Target, a copper-transporting ATPase from Streptomyces: MTSTVTTPVTPPVSTTYAVAGMSCGHCKATLTRVIGELDGVTSVDVQVGSGRVTVTATTEPDDAAIAEVVDEAGYELTGRV

Starting nanobody: QVQLVESGGGMVQPGGSLRLSCAASGFTSEDNYESWVRRAPGKGPEWVSDISSRDGSIYYADSVKGRFTISRDNAKNTLYLQMNSLKPEDTALYYCVKYEFEGVTVTESWGQGTQVTVSS

Structure prediction before any mutation:
Amino acid sequence: MTSTVTTPVTPPVSTTYAVAGMSCGHCKATLTRVIGELDGVTSVDVQVGSGRVTVTATTEPDDAAIAEVVDEAGYELTGRV
Amino acid sequence: QVQLVESGGGMVQPGGSLRLSCAASGFTSEDNYESWVRRAPGKGPEWVSDISSRDGSIYYADSVKGRFTISRDNAKNTLYLQMNSLKPEDTALYYCVKYEFEGVTVTESWGQGTQVTVSS
């Protein structure tokens, strides 16, 4: 058996967080920007009505880093859902 | 590129009504928010109202609740703001703003603004 060694493509990781304090599209824009600047984050999906943010990244997200940028923007990350 | 053109501003007496329109043209993402933002003399911007393209969620600032109604005509690609019971405090330059979301990118487009003046 001849094997070609291929580097596995790591699938993206999506994690959903509950975030308090959102009310409008301006909030969604702010959160998308600050979370999107974190290394490895490829997508941020903010659902204002439910207070949820889904972060897609190349590796497991750093919850503490996300909480920090969310807090600095004036919102509160309350946990994973 | 999205282009936004506001219209419908003018002078009106206190208690009067105006309807603002914002015609949009160009490419638009499926996930966007359309907002009305006003700048009163000597004040910074105030996000008055917005509506989500994705789920239809609507926001109103406390200063306008019960008096202003946001709506959208998807066929005309036009955003509206019905302003009733106008007060001198509503005097401002009103902008239409569109936020478009894709991945980590937020695109923010502003119109030129339309002046609303409420004075007796």

The site on the target comprises a loop at S23 and C24, a helix from G25 to G36, and a stretch from V41 to G49 that includes a strand. Numbering is sequential along each chain, with no antibody scheme. All structures here are computed, and each mutation's effect is inferred from a prediction model's score for the interface, not measured. Every mutation is in the nanobody and is made on the baseline, the best design so far.

Q: What does F101→Y do in CDR3?

A: It brings a predicted loss. F101 rests against target K28, A29 and T32. Tyrosine keeps those contacts and adds hydrogen bonds to the backbone of target G25 and A29, which may not repay the cost of burying its hydroxyl.

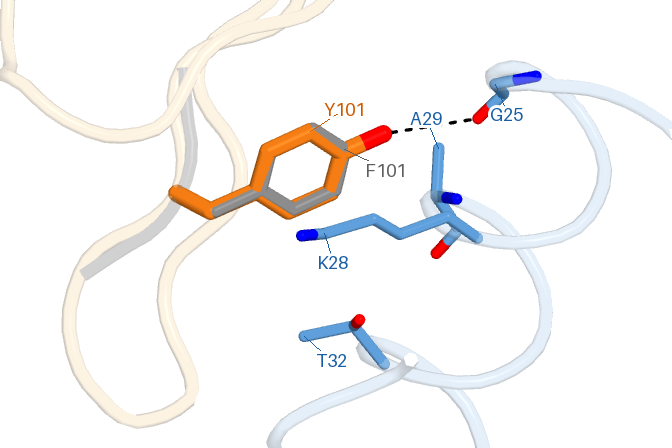
F101→Y, with the old side chain gray, the new one orange, and target G25, K28, A29 and T32 blue. Each close-up shows one of several predicted models, with close polar atoms joined by dashes; some don't hold up in repeat predictions, and the text doesn't count them.

Q: How does F101→W fare?

A: This mutant is far inferior by the score. Tryptophan keeps the same neighbours and hydrogen-bonds to target T32, but the backbone bond between binder G103 and target V44 disappears. The larger ring may displace the loop.

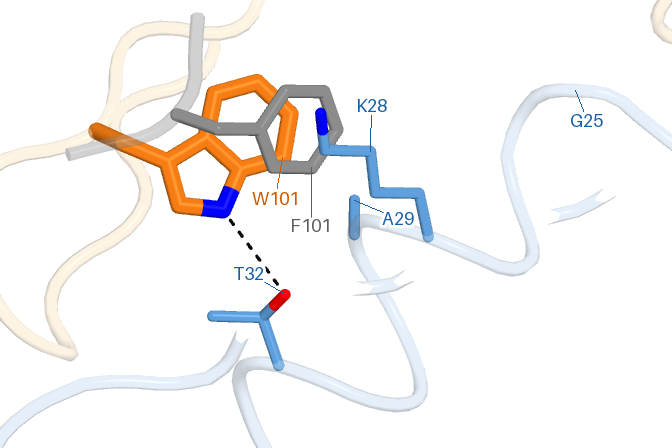
F101→W beside target G25, K28, A29 and T32.

Q: What follows from Y33→D + Y59→Q + Y99→W, one in each CDR?

A: A large predicted loss. Q59 still meets target S23 and C24, and W99 target A29, but D33 hardly reaches target G25 and K28, which tyrosine covered. That lost packing is a plausible cause, though it is not isolated.

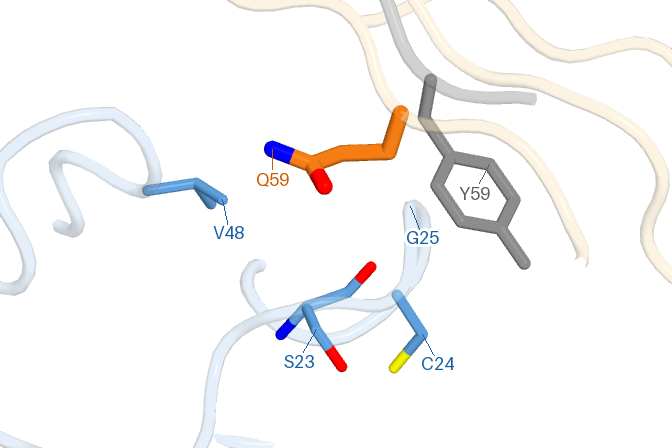
Y59→Q near target S23, C24, G25 and V48.

Q: What about R54→N in CDR2 + F101→E + E108→V in CDR3?

A: The predicted loss is large, and the nanobody cannot be placed reliably. The mutations remove the ring on the helix and the salt bridges from R54 to target D45 and from E108 to target R33. Any of these could matter.

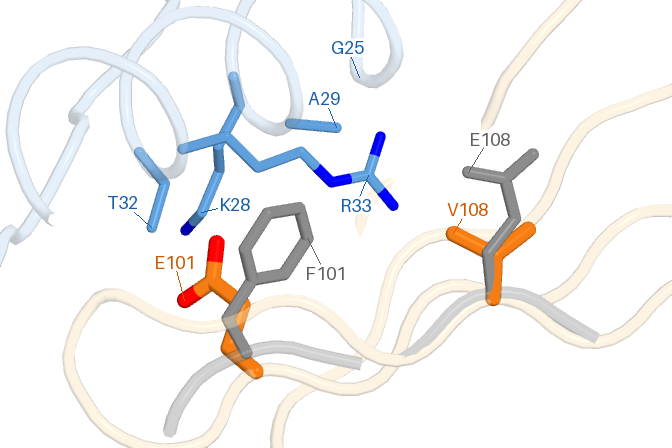
F101→E + E108→V, overlaid on the baseline pose, with target K28, A29, T32 and R33.

Q: How does D31→L + D50→Q + G103→R, spanning the CDRs, compare?

A: By the score it is far inferior, and its pose is uncertain. In the baseline, D31 pairs with target K28, while D50 and G103 bond to the backbone of target G25 and V44, respectively. The blame cannot be apportioned.

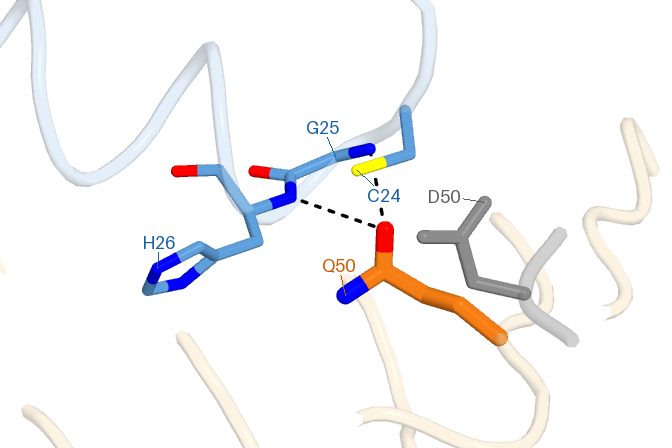
D50→Q beside target C24, G25 and H26.

Q: And Y59→N + G103→E + E108→Y?

A: A large loss is predicted, with no dependable pose to explain it. The mutant gives up a ring against target S23 and C24, a flexible glycine, and the charge facing target R33.

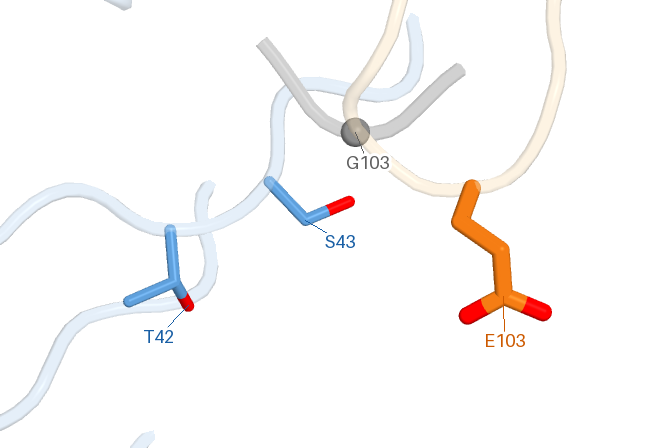
G103→E, overlaid on the baseline pose, near target T42 and S43.

Q: What comes of Y33→E + Y99→V + V104→K?

A: It is far inferior by the score. E33 loses target G25, V99 only grazes target A29, and binder D50 loses its bond to G25. K104 adds hydrogen bonds to the backbone of target G36 and V41, where valine only packed, but these apparently cannot offset the thinner cover on the helix.

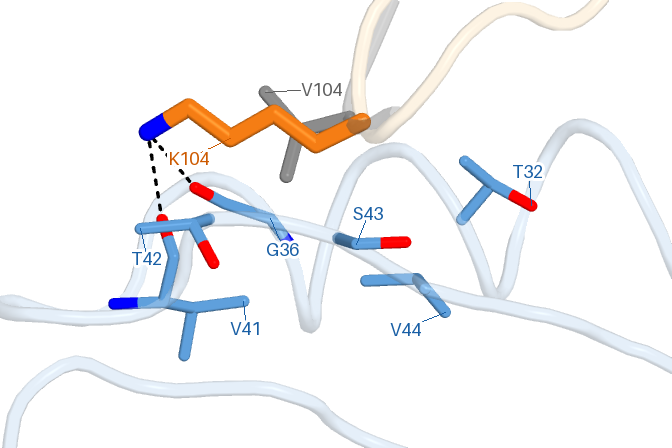
V104→K among target G36, V41, T42 and S43.

Q: What is the effect of Y33→D + D50→I + R54→Q?

A: The result is a large predicted loss. D33 retains little of tyrosine's contact, I50 has no side-chain group to bond with target G25, and Q54 trades the salt bridge for hydrogen bonds to target K28 and D45. Each may contribute.

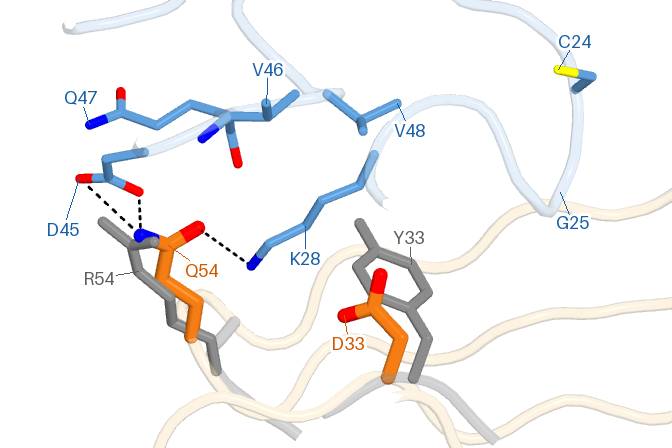
R54→Q + Y33→D with target G25, K28 and D45.

Q: How does Y33→H + E100→D + V104→K fare?

A: It gives a predicted gain and becomes the baseline. H33 keeps a ring against target G25 and K28, adds a hydrogen bond to the G25 backbone and reaches target V48. K104 again bonds to target G36 and V41, D100 has no lasting contact, and binder Y99 extends onto target G25 and H26. Histidine may suit the site by combining packing with a polar group, but no mutation can be credited alone.

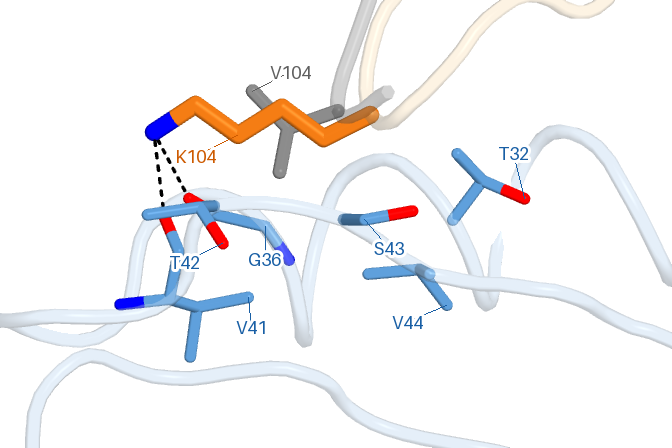
V104→K with target G36, V41, T42 and S43.

Q: What does D55→L do in CDR2?

A: It is inferior by the score. D55 only brushes target G49, leucine finds no steady partner, and binder R54 loses a contact with target Q47. The aspartate may help shape the loop.

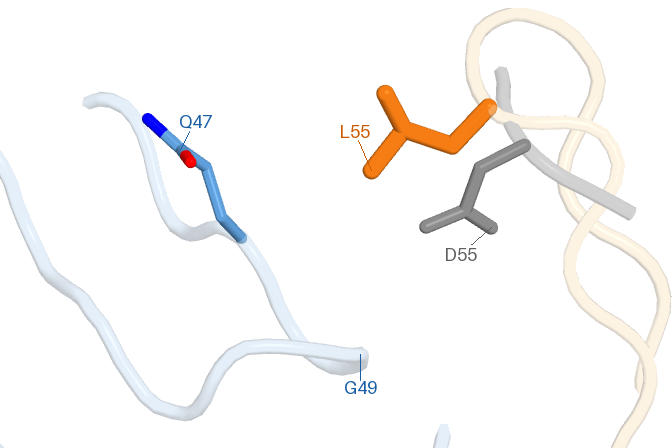
D55→L near target Q47 and G49.

Q: And S57→D, in the same loop?

A: This mutant is superior by the score and is carried forward. Where serine scarcely met target G49, aspartate hydrogen-bonds to its backbone. Binder R54 also gains a bond to the backbone of target V46. These bonds seem to outweigh lost packing against target Q47 and V48.

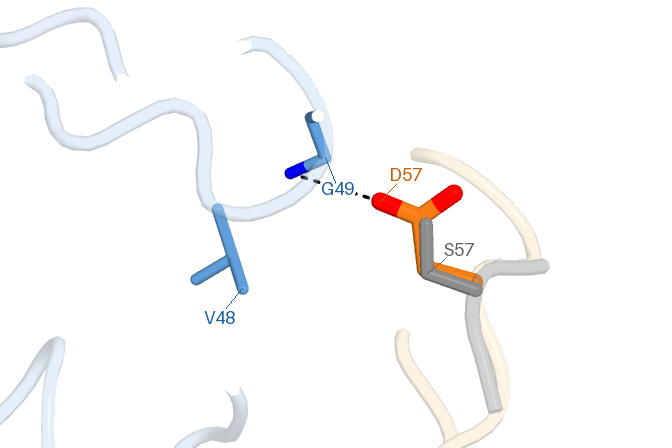
S57→D beside target V48 and G49.

Q: How does F101→Y behave on this baseline?

A: Here the predicted loss is large. Tyrosine again bonds to the backbone of target G25 and A29, but binder Y99 loses contact with target G25 and H26. The hydroxyl may disturb how the rings share the helix surface.

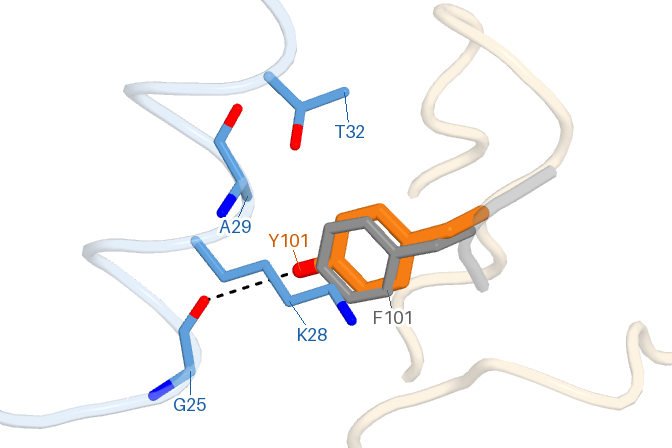
F101→Y against target G25, K28, A29 and T32.

Q: What follows from R54→A + Y59→F + G103→E?

A: A predicted loss. F59 and E103 preserve the old contacts, whereas A54 forfeits the links to target D45 and V46, and binder D57 loses its bond to target G49. Removing arginine is the likeliest cause.

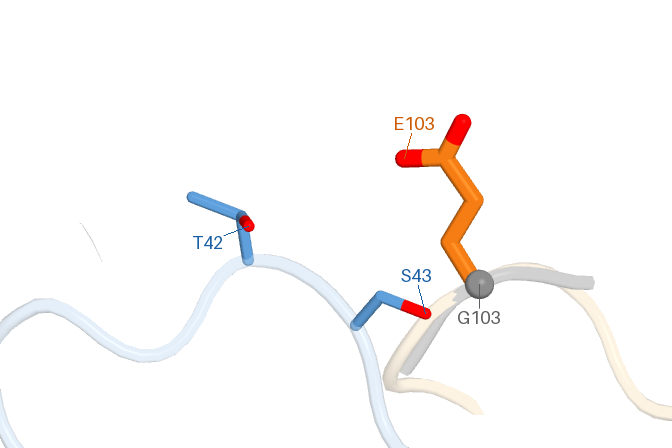
G103→E beside target T42 and S43.

Q: What does Y59→F do alone?

A: The score is essentially unchanged, and the baseline keeps tyrosine. Either ring lies against target S23 and C24, so the hydroxyl appears dispensable. This points to the other mutations for the preceding loss.

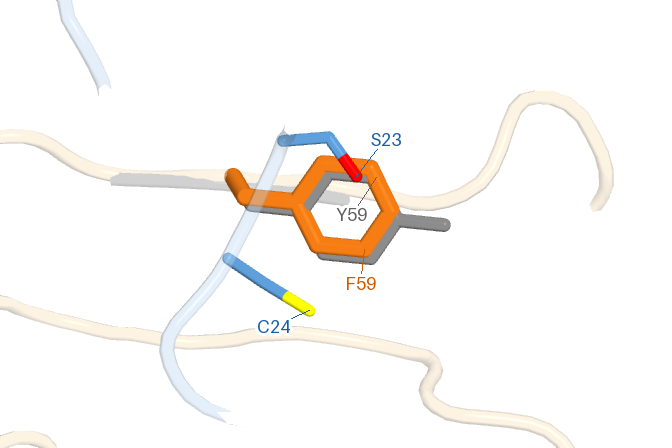
Y59→F against target S23 and C24.

Q: What about D50→K in CDR2?

A: It is far inferior by the score, with no trustworthy pose. D50 touches target C24 and accepts a hydrogen bond from the G25 backbone. The start of a helix generally favors negative charge, so a long, positive lysine is probably a poor match.

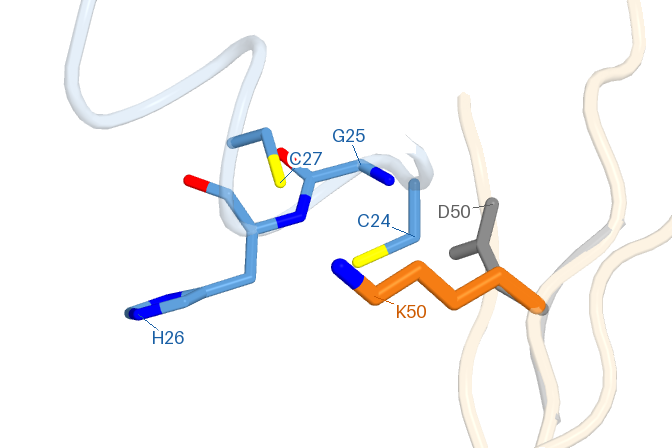
D50→K, overlaid on the baseline pose, with target C24, G25, H26 and C27.

Q: How does D57→H + G103→I + K104→S compare?

A: A loss is predicted. H57 bonds to the backbone of target S23 instead of G49, and the short S104 loses lysine's bonds to target G36 and V41. I103 keeps the backbone bond to target V44, so the other positions look more responsible.

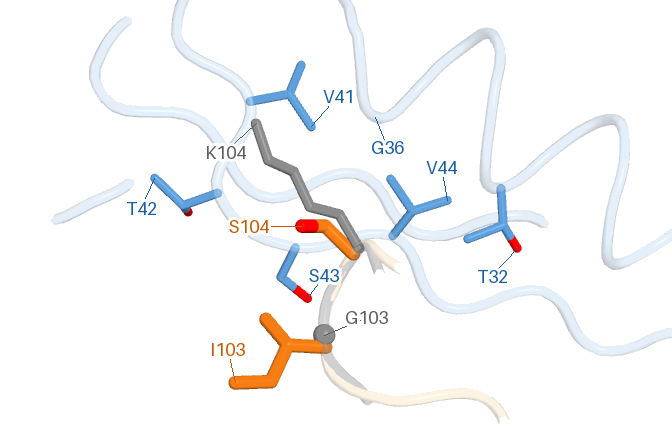
K104→S + G103→I with target G36, V41, S43 and V44.

Q: What does V106→N do in CDR3?

A: It proves inferior by the score. Valine nestles against target A29, T32 and R33. Asparagine retains only A29, adding a bond to its backbone, and binder E108 loses its salt bridge to R33. This patch seems to prefer a nonpolar side chain.

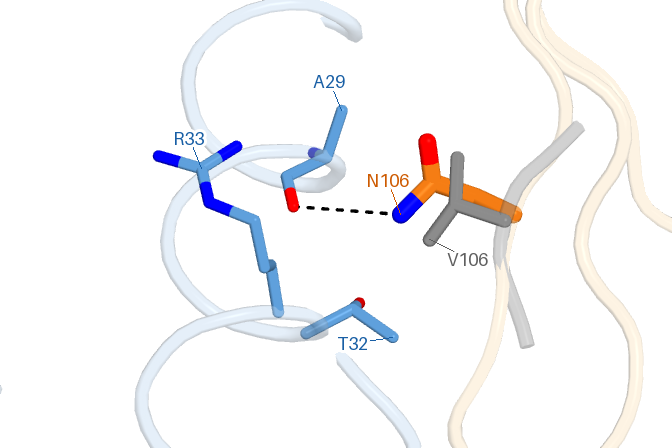
V106→N beside target A29, T32 and R33.

The best design overall carries Y33→H + S57→D + E100→D + V104→K. It is superior to the start by the score, and its interface is confidently predicted.

Final sequence: QVQLVESGGGMVQPGGSLRLSCAASGFTSEDNHESWVRRAPGKGPEWVSDISSRDGDIYYADSVKGRFTISRDNAKNTLYLQMNSLKPEDTALYYCVKYDFEGKTVTESWGQGTQVTVSS

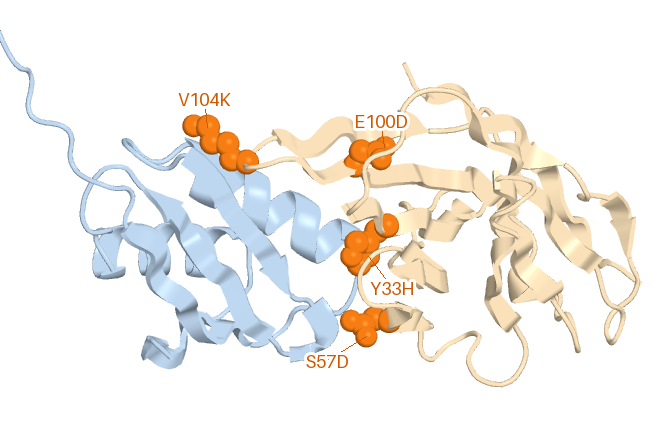
The final complex, target pale blue and binder pale orange, with side chains that differ from the start as orange spheres.

Along the target's helix, the predictions favor close packing by binder H33, Y99, F101 and V106. Position 101 does better with phenylalanine than with tyrosine or tryptophan, and 106 with valine than asparagine. Nearby, binder W47 covers target H26, and position 59 accepts tyrosine or phenylalanine.

Around this core, they favor hydrogen bonds to the target's backbone: from binder D50 to G25, D57 to G49, G103 to V44, and K104 to G36 and V41. The favored design also keeps salt bridges from binder D31, R54 and E108 to target K28, D45 and R33, respectively, though none of these binder residues is tested alone.

The predictions argue against lysine at 50, leucine at 55 and, from combined mutants only, acidic residues at 33. An added hydrogen bond is no assurance of a predicted gain, particularly where a nonpolar side chain already fits the helix.